The target was a LytTR family transcriptional regulator from Anaerosporobacter, or possibly one domain of it.

Target sequence: MRVRVHKIDREFEEQVVIECHEVRTEIADIVTYIKSKGNTLPVYEEDKEYKVPVQDIYYLESVDNHVYVYLKKNVYELKMKLYEFEELYGRYEFVRCSKSSIVNLLKIDHLKPALNSRFTARLINGEEVIISRQYASSFRKKIKKAGSAS

Starting minibinder: QPLTGPDALLRALRGLYLMRVNPGPEARQARQDVRDFLARLEREDPALHAEVMARLEERGEEIPPAQ

Here is the predicted structure of the unmutated complex.
């Protein structure tokens, strides 16, 4: 697929145009991903509410039924259950990697083996997230599909 | 405002995260900040401190030792 990017003046609305012979599942997934880029989520630090782009999230972790979202150099609480986040965003770059964690595939630098048939994902900011044995198979399938969809 | 359990845990998790993702000087500052927070929490709200420490221990977090 050939990609072209043109800069336009700020007075014009930005757009994406996809030219295709037919709308295959790969094209439909790209459209859904593009529509998700404008999504923000309310996150919290005590009583303070912030809006963060979903695409900026590195990983999420549930602790004692509270969900924490990890950004490049900050952490906030997300007032949403981990399974609810997975239902909304698990189709794209977010994948469950343990009972308590979801990781953003686009933030992974590389994978390396760990003990007991697990592996770790080294993130581009230097963090490491463990992919548990129970989730390793589905995680590998998600990575393979994302790579072939290019 | 009084600190809730989730908010106290957030501050601890953030400090430990910053230790892992920042270069040396910022990591050392984050280590000191989380240590100071936990020490202050222990003095001001020992029950909440115990709850936070239990959550961190269950997760296998390495807590910076007191100086």
């Amino acid at each position: 697929m050939r990609v072209r990017v043109h800069k336009i003046d700020r007075e014009f609305e930005e757009q994406v145009v996809i030219e295709c012979h037919e709308v295959r599942t790969e094209i439909a997934d790209i459209v859904t991903y593009i529509k998700s880029k404008g999504n923000t989520l309310p996150v919290y630090e005590e009583d303070k509410e912030y809006k963060v782009p979903v695409q900026d999230i590195y990983y999420l972790e549930s602790v004692d039924n509270h969900v924490y979202v990890y950004l490049k150099k900050n952490v906030y609480e997300l007032k949403m259950k981990l399974y609810e986040f997975e239902e909304l965003y698990g189709r794209y770059e977010f994948v469950r990697c343990s009972k308590s964690s979801i990781v953003n595939l686009l933030k992974i630098d590389h994978l390396k083996p760990a003990l007991n048939s697990r592996f770790t994902a080294r993130l581009i900011n230097g963090e490491e997230v463990i992919i548990s044995r129970q989730y390793a198979s589905s995680f590998r399938k998600k990575i393979k599909k994302a790579g072939s969809a290019s | 405002q009084p600190l809730t359990g989730p908010d106290a845990l957030l501050r601890a998790l953030r400090g430990l995260y910053l230790m892992r993702v920042n270069p040396g000087p910022e990591a050392r500052q984050a280590r000191q900040d989380v240590r100071d927070f936990l020490a202050r929490l222990e003095r001001e709200d020992p029950a909440l401190h115990a709850e936070v420490m239990a959550r961190l221990e269950e997760r296998g977090e390495e807590i910076p030792p007191a100086q």

All structures and binding outcomes here were predicted by computer, and none was measured.

The first variant of the binder combined L13Q, R20Y and E51Q. L13 had rested on target Y68, R20 had formed a salt bridge with target E127, and E51 had lain near the like-charged target D64. Predicted binding was greatly reduced, and no reliable pose emerged. Losing a nonpolar contact and an ion pair probably outweighed any relief of repulsion.

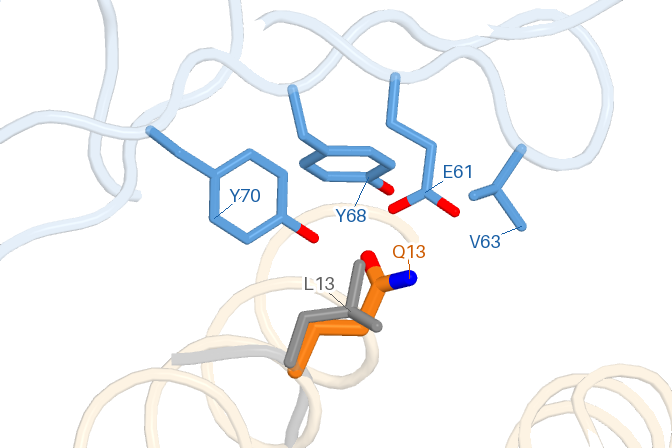
L13Q, overlaid on the parent's pose near target E61, V63, Y68 and Y70, with the old side chain gray, the new one orange and target residues blue. The close-ups each come from a single predicted structure, whose polar contacts are dashed; the text counts only contacts that most of the models share.

Q1K, Y17T and R55H came next. Q1 had no lasting partner, and R55 lay against target V63 and D64. Y17 touched target Y70, N74, V75 and E127 and hydrogen-bonded to N125 and the L71 backbone. The variant ranked far worse. H55 hydrogen-bonded to D64, but T17 reached only V75 and E127, suggesting that threonine was too short to span the tyrosine's site.

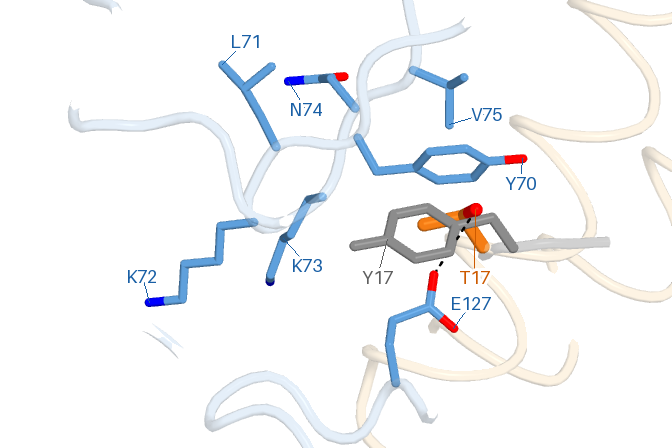
Y17T beside target Y70 through V75 and E127.

R11D, L13F and N22A altered residues that had grazed target E46, rested on Y68 and hydrogen-bonded to K73, respectively. This combination ranked much worse and could not be placed with confidence. An aspartate near E46 may have been repelled, although its effect was not isolated.

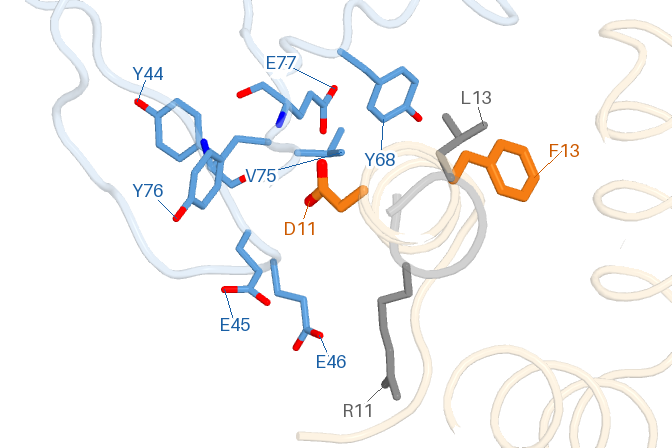
L13F and R11D, overlaid on the parent's pose near target E45, E46 and Y68.

D7E, L9M and R20Y were tried together. D7 had touched target E46 near the like-charged E77, L9 had covered V63 and Y68, and R20 had paired with E127. Predicted binding fell steeply, leaving the pose uncertain. Glutamate retained the negative charge beside an acidic patch, while tyrosine gave up a complementary one.

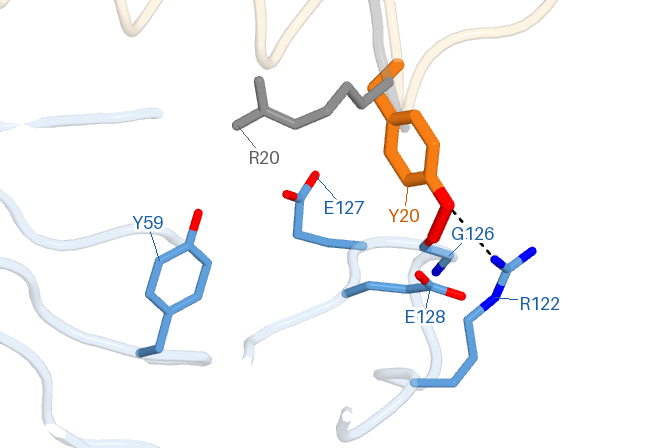
R20Y near target Y59, R122 and E127.

L18R and R59K replaced a leucine lying against target K73 and an arginine that touched V63 and formed a salt bridge with E61. Predicted binding improved, and this variant became the parent. R18 hydrogen-bonded to N74 and the K73 backbone, K59 kept the salt bridge while also packing against E61, and Y17 gained contact with L71. Arginine plausibly suited this polar target loop better than leucine, though either replacement could have supplied the gain.

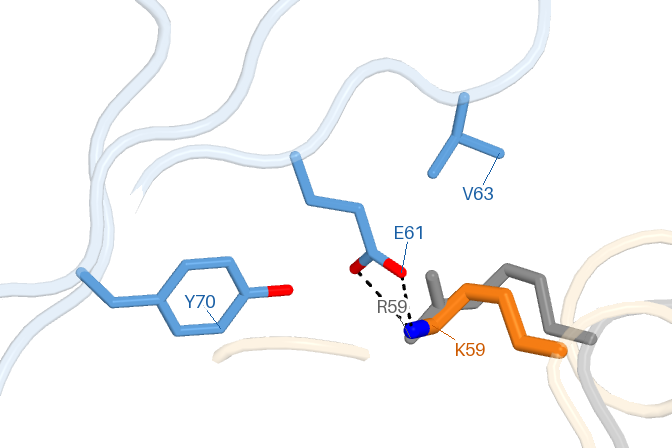
R59K with target E61, V63 and Y70.

In the new parent, L10 lay on target Y68, V75 and Y76, R20 paired with E127, and V21 touched N125 and E127. With L10I, R20A and V21L, the design ranked far worse and lacked a credible pose. The nonpolar replacements altered shape, but alanine also removed a salt bridge, so the cause remained open.

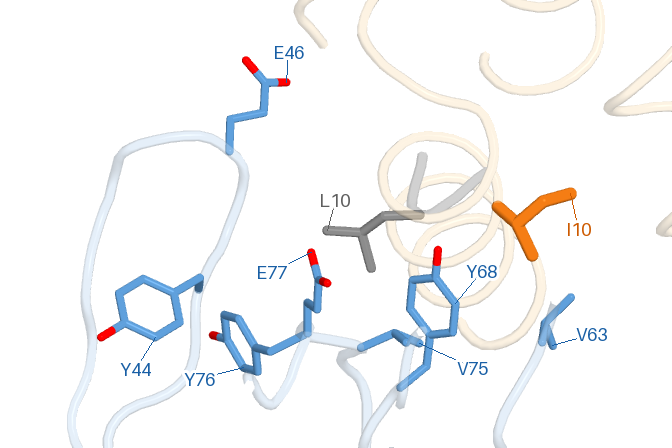
L10I, overlaid on the parent's pose near target Y68, V75 and Y76.

Another variant carried L13F, V21Q and R55S, at positions that had contacted target Y68, the N125 and E127 pair, and V63 and D64, respectively. A large reduction in predicted binding followed, with no dependable pose. Serine was probably too short to stand in for arginine, and the other replacements put larger groups at existing contacts.

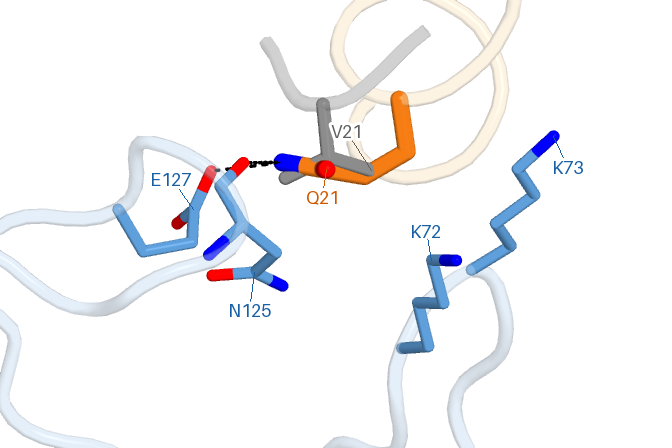
V21Q near target K72, K73, N125 and E127.

D7E, L9F and R55Y changed the aspartate beside target E46, the leucine on V63 and Y68, and the arginine on V63 and D64. The result ranked much worse, and its placement was unresolved. The rigid rings may have fitted poorly around V63.

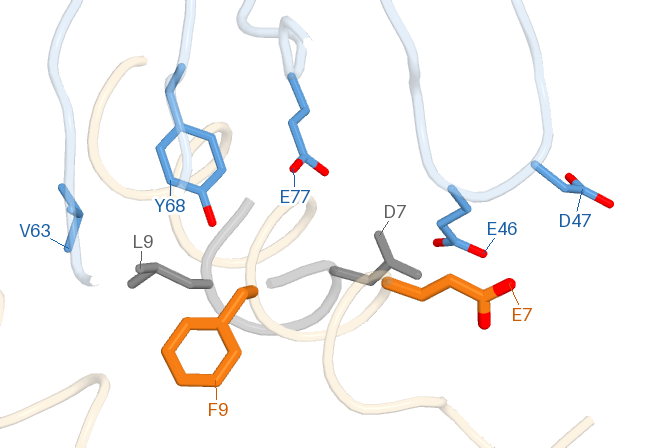
L9F and D7E, overlaid on the parent's pose near target E46, V63, Y68 and E77.

L10R was combined with P25A and E62Q. Of the old residues, only L10 had steady partners, target Y68, V75 and Y76. This variant ranked better and was carried forward as the parent. R10 kept those contacts, added salt bridges to E45 and E46, and hydrogen-bonded to the V75 backbone, while A25 and Q62 found no partners. Arginine was the likely contributor, since its long stem could cover the nonpolar surface while its charged tip reached the acids.

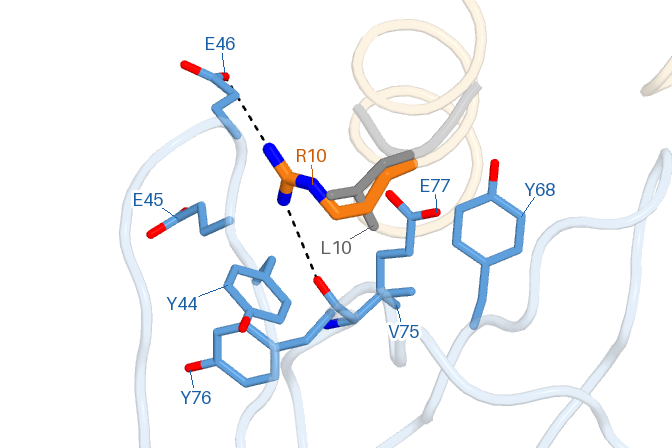
L10R among target E45, E46, Y68, V75 and Y76.

R10I and R20K then replaced that arginine and the one paired with target E127. Predicted binding was sharply reduced. K20 kept the salt bridge but lost its packing, I10 touched only Y68, and binder P6 lost its contacts with H66 and Y68. The short, uncharged isoleucine could not pair with the acids and may have let this end of the helix shift.

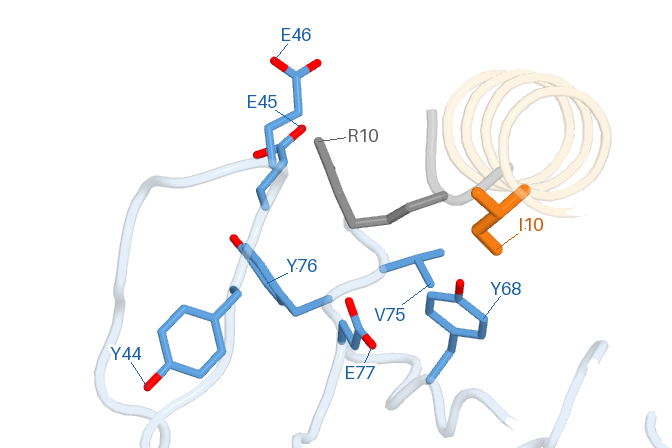
R10I near target E45, E46, Y68, V75 and Y76.

P6G, L13F and A50E followed. P6 had touched target H66 and hydrogen-bonded through its backbone to Y68, L13 had rested on Y68, and A50 had no steady partner. The variant ranked far worse. G6 kept only the hydrogen bond. F13 reached V63 as well as Y68, but binder L9 lost both, and R10 lost its salt bridge to E46. The larger ring may have crowded out its neighbor.

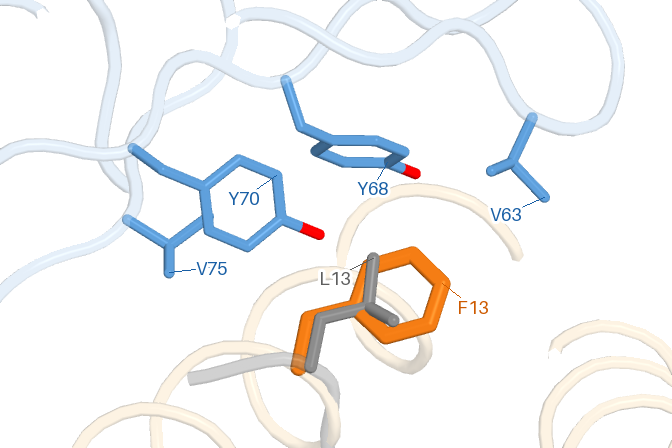
L13F with target V63, Y68, Y70 and V75.

R11I, V21A and N22H affected a salt bridge to target E46, packing against K73, N125 and E127, and a hydrogen bond to K73, respectively. Predicted binding dropped greatly, and no trustworthy pose was found. Lost charge pairing and a smaller side chain at position 21 were both plausible causes.

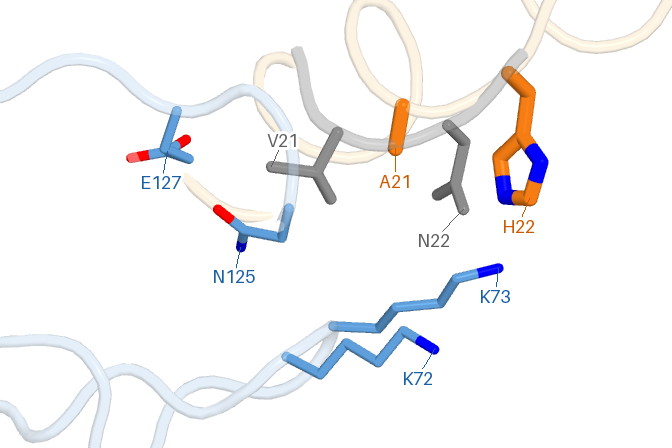
V21A and N22H near target K72, K73, N125 and E127.

G5L, L13Y and K59R replaced a glycine without steady contacts, the leucine on target Y68, and the lysine on E61 and V63. This design also ranked much worse. R59 kept only the E61 salt bridge, and L5 found no partner. Y13 covered V63 and Y68 while L9 lost them, echoing the phenylalanine variant and strengthening the inference of crowding.

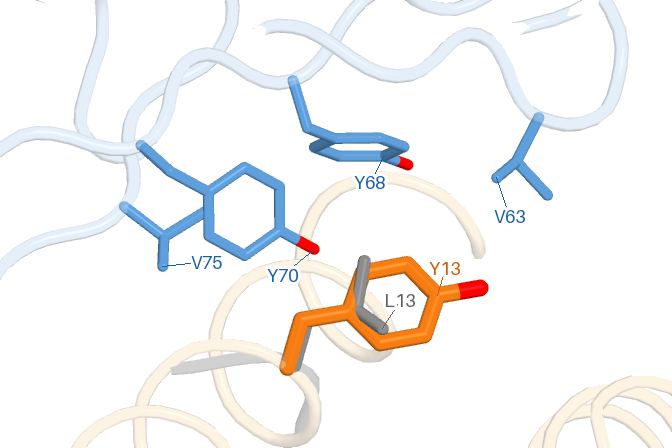
L13Y with target V63, Y68, Y70 and V75.

L9Y, R14F and R55K were introduced where L9 had touched target V63 and Y68, R14 had paired with E45 and lain on V75, and R55 had touched D64. Predicted binding was heavily reduced, with no convincing pose. Phenylalanine could offer V75 a nonpolar surface but had no charge for E45, which may have contributed.

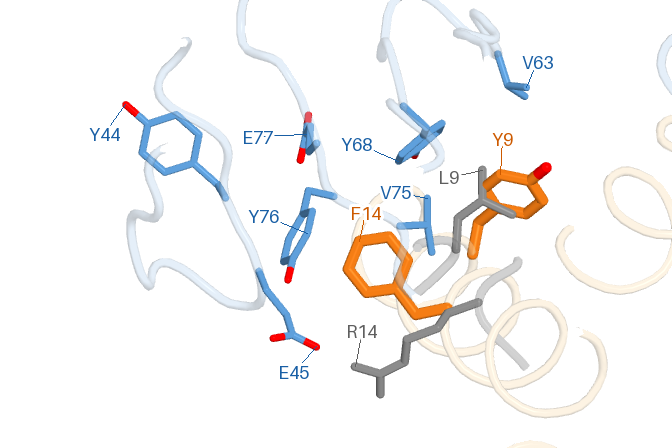
R14F and L9Y near target E45, V63, Y68 and V75.

P6Q, R14L and R18D replaced the proline on target H66, the arginine paired with E45, and the arginine bonded to N74 and the K73 backbone. The variant ranked far worse and had no well-defined pose. Leucine could not form the salt bridge, and aspartate could not donate arginine's hydrogen bonds, so several losses probably coincided.

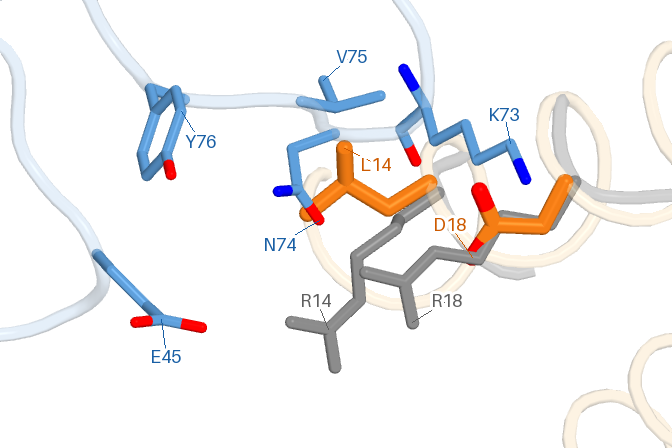
R14L and R18D, overlaid on the parent's pose near target E45, K73, N74 and V75.

L13R and V21A changed the leucine on target Y68 and the valine against K73, N125 and E127. Predicted binding again fell a long way, and the pose was unreliable. Arginine may have brought unwelcome charge and bulk to a nonpolar spot, while alanine offered less surface for packing.

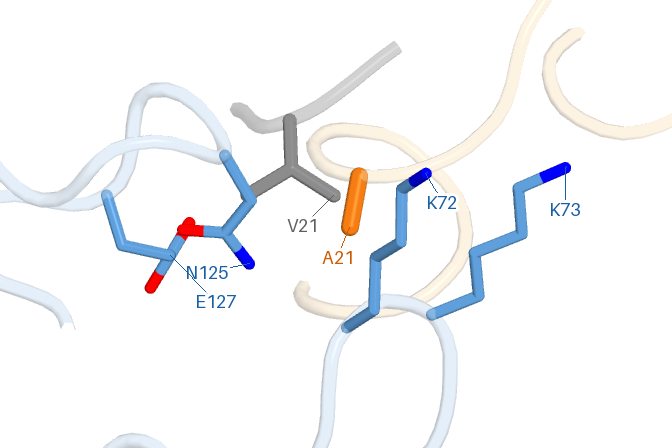
V21A near target K72, K73, N125 and E127.

G5L, N22G and P23S were combined at positions where only N22 had a steady partner, target K73. Predicted binding improved, and the variant replaced the parent. L5 only brushed D64, and G22 and S23 made no lasting contacts. Binder L3, L9 and V21 lost their contacts with E46, Y68 and K73, respectively. The contacts did not explain the gain, though a more flexible loop might have helped.

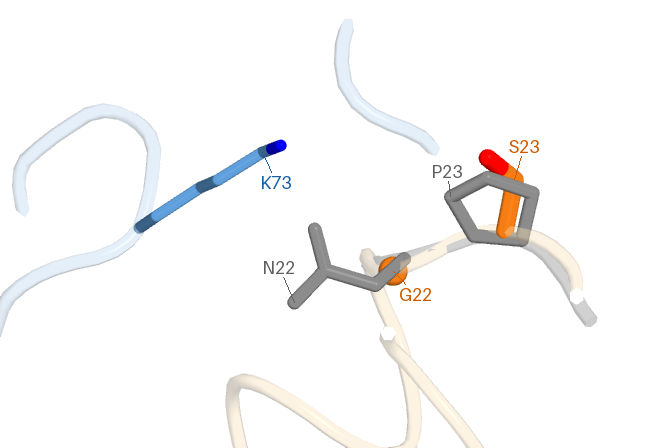
N22G and P23S near target K73.

That variant was the best overall and ranked far better than the starting design, with a confidently predicted interface. It carried G5L, L10R, L18R, N22G, P23S, P25A, R59K and E62Q.

Final minibinder: QPLTLPDALRRALRGLYRMRVGSGAEARQARQDVRDFLARLEREDPALHAEVMARLEEKGEQIPPAQ

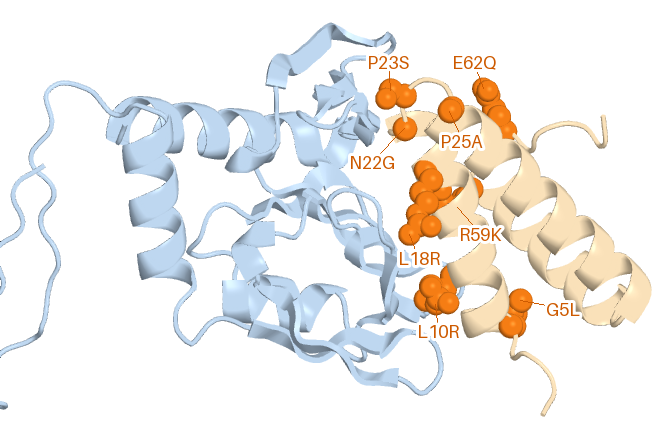
The final complex, with the target pale blue, the binder pale orange and side chains differing from the start as orange spheres.

The predictions favored a binder whose first helix met the target's acids with long, positive side chains: R10, R11 and R14 at E45 and E46, and R20 at E127. Binder Y17 spanned the surface from target Y70 to E127, and R18 donated hydrogen bonds to K73 and N74. Compact nonpolar residues filled the remaining sites, with P6 on target H66, L13 on Y68, and V21 on N125 and E127. From the other helices, R55 and K59 paired with target D64 and E61, and E26 with K73.

The predictions disfavored variants with aromatic or polar residues at binder position 13, a short residue at 17, or a lost positive charge facing the acids. The N22 hydrogen bond was dispensable. Because every variant combined replacements, these preferences remained inferences about individual positions.